The starting design is a 116-residue nanobody that sits against a tail tube protein from Pseudomonadota, touching it with all three CDR loops and part of its framework. Every structure and binding outcome here is computed, and none is measured.

Target sequence: MSSTAYDSYLDDVLAGNITKGDTYYVMLVGSGYTENKGTHTKRSDITSEVSGTGYTAGGQAIVPTFTKDTTNHRVVVTFPQVAWANSTITARKAVYYKRRGGAASADELVCVDDFGADVSTSAGTFTLNATTITINTPA

Starting nanobody: QVQLVESGGGLVQPGGRLRLSCAASGFTSSIGLMQWYRQSPGTERELVAAINSYKDRTDYGDSVKGRFTISRDNAKTTVYLEMNSLKPEDTATYYCSAVDTSGQYWGRGTQVTVSS

Folding the sequences together gives this model.
Amino acid sequence: MSSTAYDSYLDDVLAGNITKGDTYYVMLVGSGYTENKGTHTKRSDITSEVSGTGYTAGGQAIVPTFTKDTTNHRVVVTFPQVAWANSTITARKAVYYKRRGGAASADELVCVDDFGADVSTSAGTFTLNATTITINTPA
Amino acid sequence: QVQLVESGGGLVQPGGRLRLSCAASGFTSSIGLMQWYRQSPGTERELVAAINSYKDRTDYGDSVKGRFTISRDNAKTTVYLEMNSLKPEDTATYYCSAVDTSGQYWGRGTQVTVSS
């Protein structure tokens, strides 16, 4: 599994478009979505969202934590584990985004996890493990 | 069903204080985040304050930092907003929001008017 932040995430944070207290969601997508960290900026850029029993379009709300690590000169953003109970779905990636409650074109992207393979459930619990992104401060 | 009920709004003079409350009920999973938003006519709704379930992180909009304080009582499933040093610019409808894994839920709002 690998995690990639979208380039727009840092720009949106600096612009005040994404803040720590905002509402975040995680959605699941299939292998048909290929992330472009440089050009994908909004939820409307995301394709191949999963469908199936136990999964609601747009995914789940998720509450991250933000840790300032002065020893390693970074901020660590941690998204906790979430699960889709009683699900029959197949997913390849998870996309984390800010949800504003309106059009997908308004929802800013944060990061994407690639599981490295399709992961499926059949009337079971799909568990998305916790993930982190690290914002290093350069020397 | 999920319900959020705000109270405590009203008319207050500049420099005054108000305490808003929001009682949440009907949630089947734990509420990870509780928030206050506000909206004036002709503007977009803005985040005022947020508090997580552990109460170890609070976040505030820049215009209210140092004047407003968010807190929550997890046993009563209630969030509060203490508003001090109120200004006319704080006049808005204030909305409570609660976030669990199934989504973000909203109250109907309470009006705060700061006017002489």

Numbering runs sequentially along each chain, with no antibody scheme. The binder's Leu47, Ala50 and Asp59 gather around Gly21 in a target loop. Its Gln35 hydrogen bonds to the Gly21 backbone and to nearby Thr23, which its Gln104 also bonds to, while its Leu33 rests on the target's Val63. Each variant is built on the current lead, initially this design, and compared with it.

Problem: Would I expect to regret replacing Leu33 with Val?

Solution: Probably; predicted binding gets far worse. Leu33, in CDR1, lies against the target's Val63, and with Val the nanobody has no reliable placement. The shorter side chain may fail to reach its hydrophobic partner.

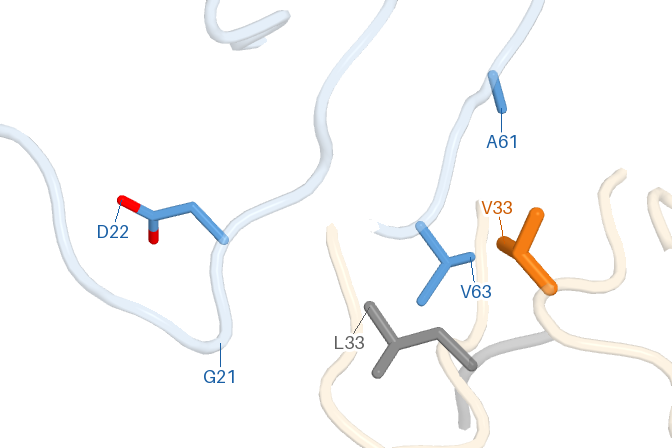
Leu33 to Val near the target's Gly21, Asp22, Ala61 and Val63, with the old side chain gray, the new one orange and target residues blue. Dashes in these pictures mark polar contacts in a single prediction; only those that persist from model to model count as bonds in the text.

Problem: Would Gly32 to Asn with Asp59 to Glu be expected to raise or lower binding?

Solution: Lower it sharply, most likely. Gly32 in CDR1 only grazes the target's Val63, while Asp59 in CDR2 presses on Gly21. Both replacements need more room, and either could explain why the modelled complex becomes uncertain.

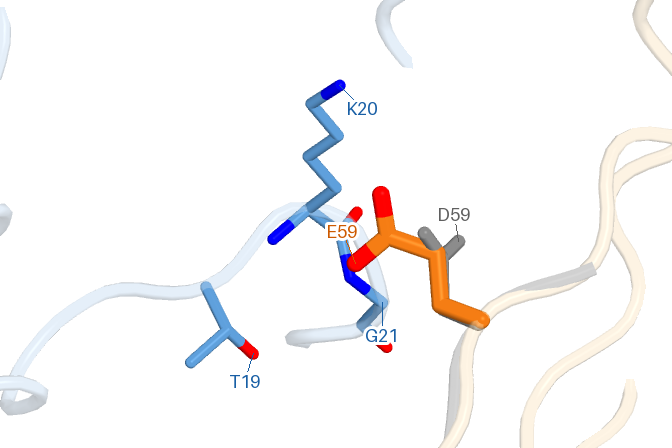
Asp59 to Glu, overlaid on the lead's pose, with the target's Thr19, Lys20 and Gly21.

Problem: Does a variant with Gly32 to Phe and Gln35 to His outperform the current lead?

Solution: No, it is predicted to underperform badly, with no dependable docking. A rigid His ring may not reproduce the hydrogen bonds from Gln35, in CDR1, to the target's Gly21 and Thr23, though the bulky Phe could equally be responsible.

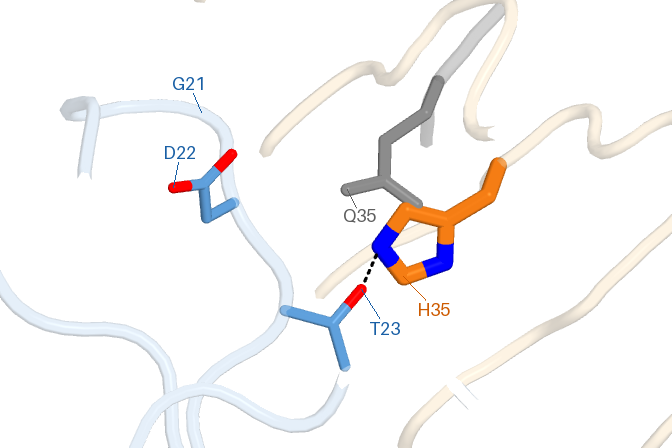
Gln35 to His beside the target's Gly21, Asp22 and Thr23.

Problem: Are Ala50 to Leu and Asp59 to His replacements I'd regret ordering?

Solution: Probably; computed binding falls steeply. Both original CDR2 residues fit against the target's Gly21, and the variant finds no settled position. Glycine lets a partner come very close, so larger side chains may push the surfaces apart.

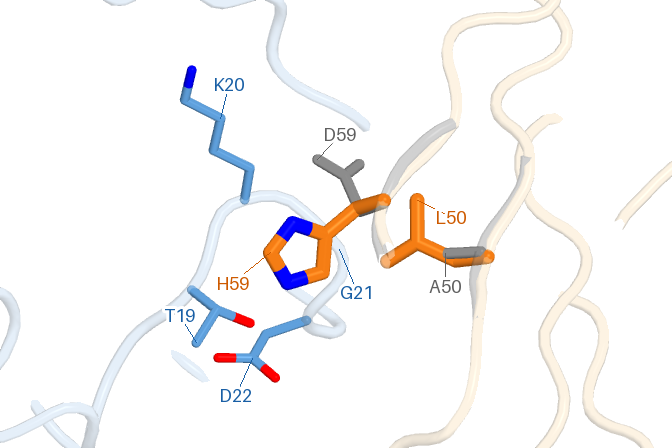
Ala50 to Leu and Asp59 to His, overlaid on the lead's pose, with target residues Thr19 to Asp22.

Problem: Which way should binding move with Ser102 to Pro and Gly103 to Asp?

Solution: Far down, the prediction says. In CDR3, Ser102 has no consistent contact and Gly103 just brushes the target's Tyr25 and Ala61, so lost contacts hardly explain the variant's uncertain placement. An altered loop shape might.

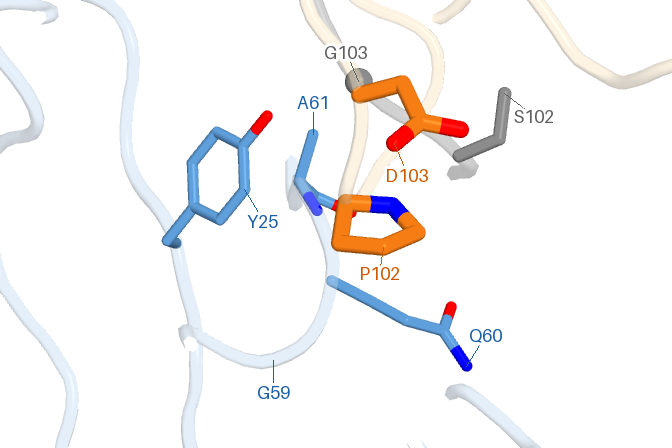
Ser102 to Pro and Gly103 to Asp, overlaid on the lead's pose, near the target's Tyr25, Gln60 and Ala61.

Problem: Does the Arg57 to Tyr variant outperform the current lead?

Solution: Yes, it is predicted to bind better. Arg57 in CDR2 only skims the target's Lys20, Gly21 and Phe66. Tyr lies against Lys20 and Phe66 and hydrogen bonds to the Lys20 backbone. An uncharged ring plausibly suits an aromatic neighbour and a lysine better than another positive charge does. This variant becomes the current lead.

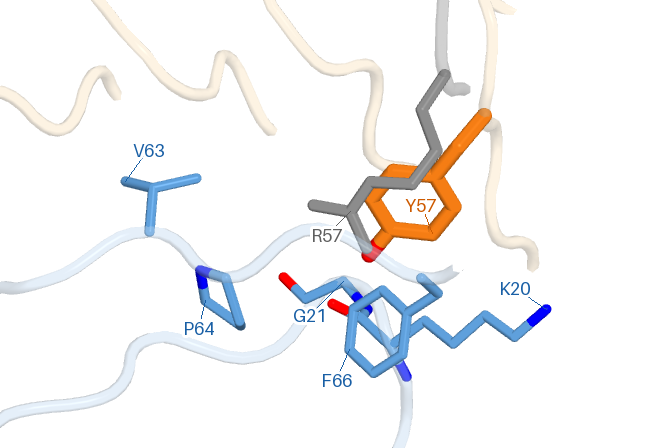
Arg57 to Tyr with the target's Lys20, Gly21 and Phe66.

Problem: Would I be sorry to order Gly32 to Tyr?

Solution: Probably; modelled binding is much weaker. Tyr grazes the target's Val63 just as Gly does, so the contacts don't explain it. Together with the Asn and Phe variants, this suggests CDR1 needs glycine's small size or backbone freedom here.

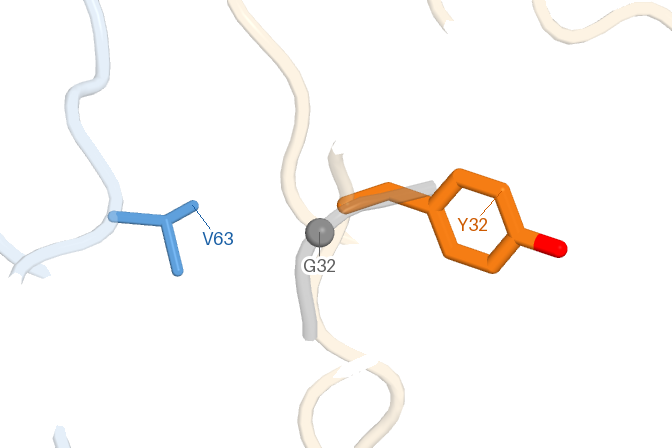
Gly32 to Tyr near the target's Val63.

Problem: Would Thr101 to Val with Gln104 to Leu be expected to raise or lower binding?

Solution: Lower it greatly, most likely, leaving no trustworthy pose. In CDR3, Thr101 lightly touches the target's Gln60 and Ala61, while Gln104 rests on Thr23 and hydrogen bonds to it. Leu's side chain cannot make that bond, although the Val may also contribute.

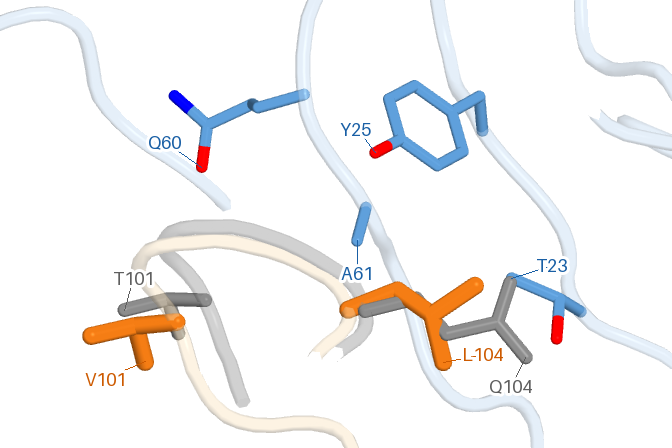
Thr101 to Val and Gln104 to Leu, overlaid on the lead's pose, with the target's Thr23, Tyr25, Gln60 and Ala61.

Problem: Does pairing Tyr57 to Leu with Gly103 to Ser beat the current lead?

Solution: Yes, predicted binding improves. Leu57 gives up the contacts with the target's Lys20 but stays against Phe66, and Ser103 brushes Tyr25 and Ala61 as Gly does. The gains appear elsewhere: the binder's Tyr37 hydrogen bonds to Thr23, its Leu47 meets Asp22, and its Tyr54 rests on Thr65. The nanobody may be seating more snugly, though neither replacement can take sole credit. Both carry forward into the current lead.

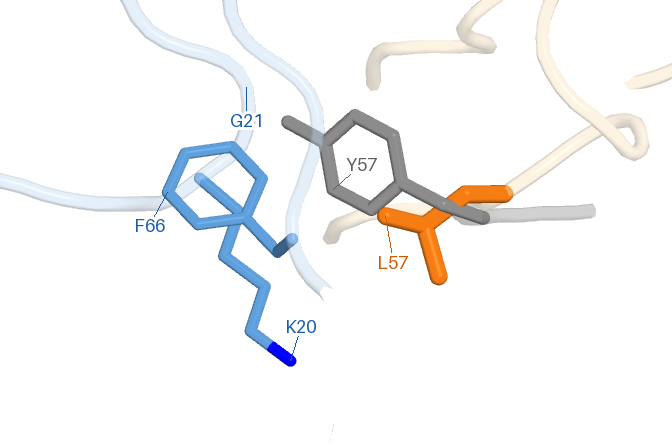
Tyr57 to Leu with the target's Lys20, Gly21 and Phe66.

Problem: Is Ser102 to Gly an order I'd regret?

Solution: Probably; expected binding drops a long way. In the current lead, Ser102 makes a backbone-to-backbone hydrogen bond with the target's Ala61. Gly could make it too, yet the docking becomes doubtful, perhaps because CDR3 holds its shape less well.

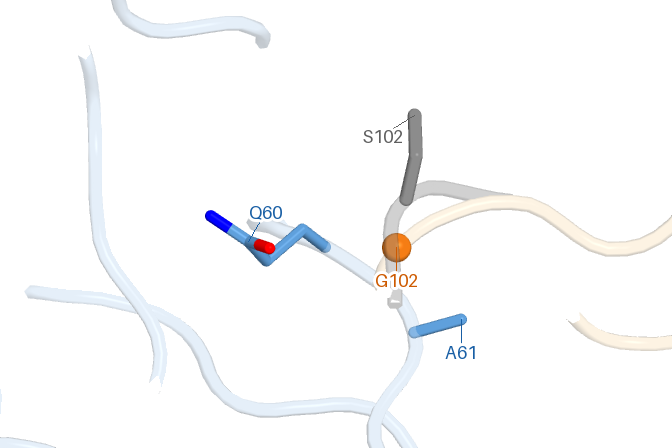
Ser102 to Gly, overlaid on the lead's pose, near the target's Gln60 and Ala61.

Problem: Should Tyr54 to Phe with Asp100 to Glu strengthen or weaken binding?

Solution: Weaken it severely, by prediction, with no clear bound arrangement. Tyr54 in CDR2 lies on the target's Thr65, and Asp100 in CDR3 grazes Ala61 and Val63. Phe keeps the ring and Glu the charge, so these contacts offer no obvious cause.

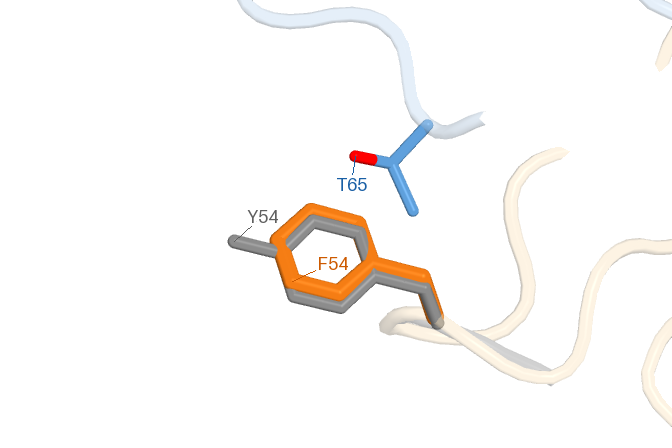
Tyr54 to Phe, overlaid on the lead's pose, beside the target's Thr65.

Problem: Does a variant with Thr101 to Pro and Gln104 to Met outperform the current lead?

Solution: No, it is modelled as far weaker and cannot be placed reliably. Gln104 now bonds to the target's Tyr25 through its backbone, as well as to Thr23. Met has a similar length but lacks the polar amide, and Pro may separately distort CDR3.

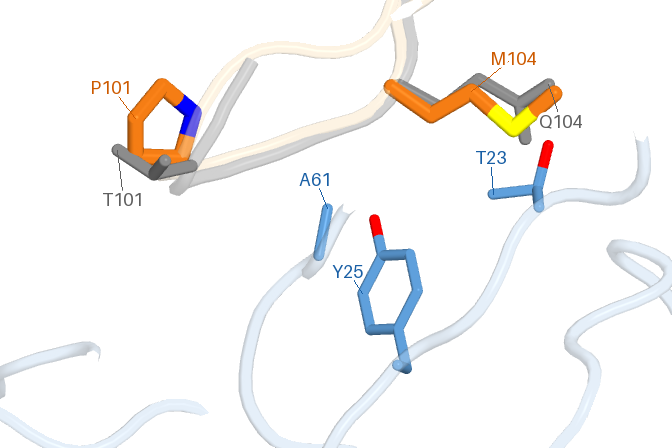
Thr101 to Pro and Gln104 to Met, overlaid on the lead's pose, with the target's Thr23, Tyr25 and Ala61.

Problem: Would I regret ordering Asp59 to Phe?

Solution: Probably; predicted binding is far poorer and the pose unresolved. In the current lead, Asp59 hydrogen bonds to the target's Thr19 and to the backbone of Lys20 and Gly21, which a Phe ring cannot do. Considering the Glu and His variants too, this loop seems to need a short polar group.

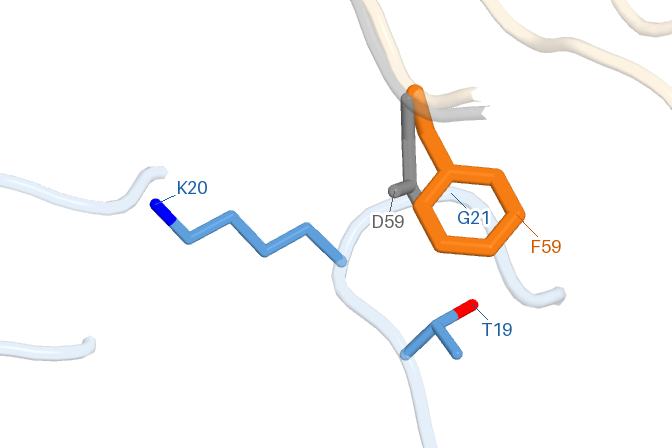
Asp59 to Phe, overlaid on the lead's pose, with the target's Thr19, Lys20 and Gly21.

Problem: Would Thr101 to Tyr be expected to raise or lower binding?

Solution: Lower it markedly, most likely, with no convincing fit to the target. Thr101 hardly meets the target's Gln60 and Ala61, so it may matter mainly for CDR3's shape, which would also fit the Val and Pro variants.

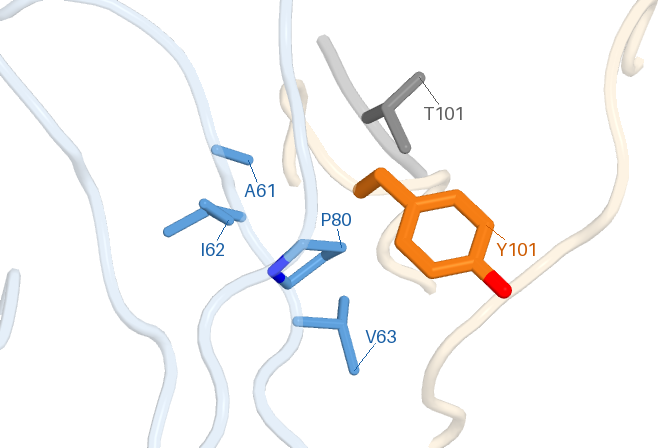
Thr101 to Tyr, overlaid on the lead's pose, near the target's Ala61, Ile62, Val63 and Pro80.

Problem: Does the Tyr54 to Pro variant outperform the current lead?

Solution: No, it is predicted to underperform. Pro keeps no steady hold on the target where Tyr rests on Thr65, and the binder's Leu57 also loses Phe66. This suggests a disturbance that spreads along CDR2.

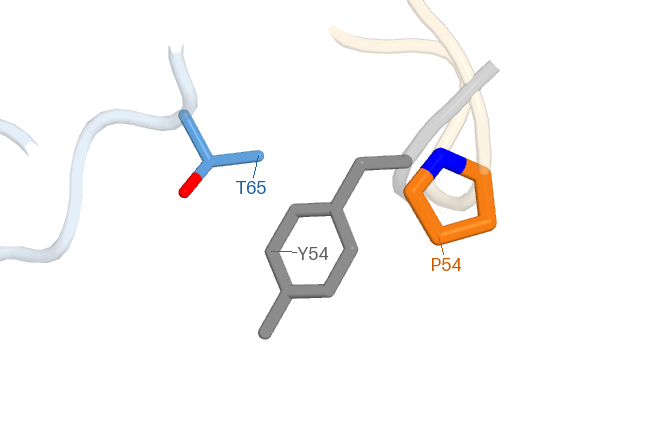
Tyr54 to Pro beside the target's Thr65.

The best design overall carries Arg57 to Leu and Gly103 to Ser. It is predicted to bind far better than the starting nanobody, with a confidently modelled interface.

Final nanobody: QVQLVESGGGLVQPGGRLRLSCAASGFTSSIGLMQWYRQSPGTERELVAAINSYKDLTDYGDSVKGRFTISRDNAKTTVYLEMNSLKPEDTATYYCSAVDTSSQYWGRGTQVTVSS

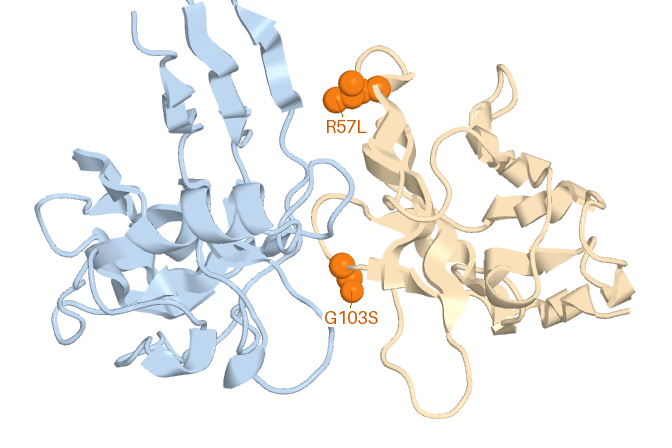
The final complex, with the target pale blue, the binder pale orange and the side chains that differ from the start as orange spheres.

So what does this target want? Along its loop from Thr19 to Thr23, the predictions favor a close fit and polar partners: a short Asp at binder position 59, a small Ala50 and Leu47 against Gly21, and Gln35, Tyr37 and Gln104 bonding to Thr23.

Along its stretch from Ala61 to Phe66, they favor mostly hydrophobic cover: the binder's Leu33 and Val99 on Val63, Tyr54 on Thr65, and Leu or Tyr in place of Arg57 against Phe66. The binder's Ser102 and Asn52 add hydrogen bonds to the backbone of Ala61 and Pro64, respectively.

The predictions argue against adding bulk around the target's Gly21, shortening the binder's Leu33, or putting Pro at its position 54. They also favor keeping the binder's Gly32, Thr101 and Ser102, since a residue with little side-chain contact is not necessarily free to change. Support for keeping its Gln35, Ala50 and Gln104 is less direct, because those change only in paired replacements.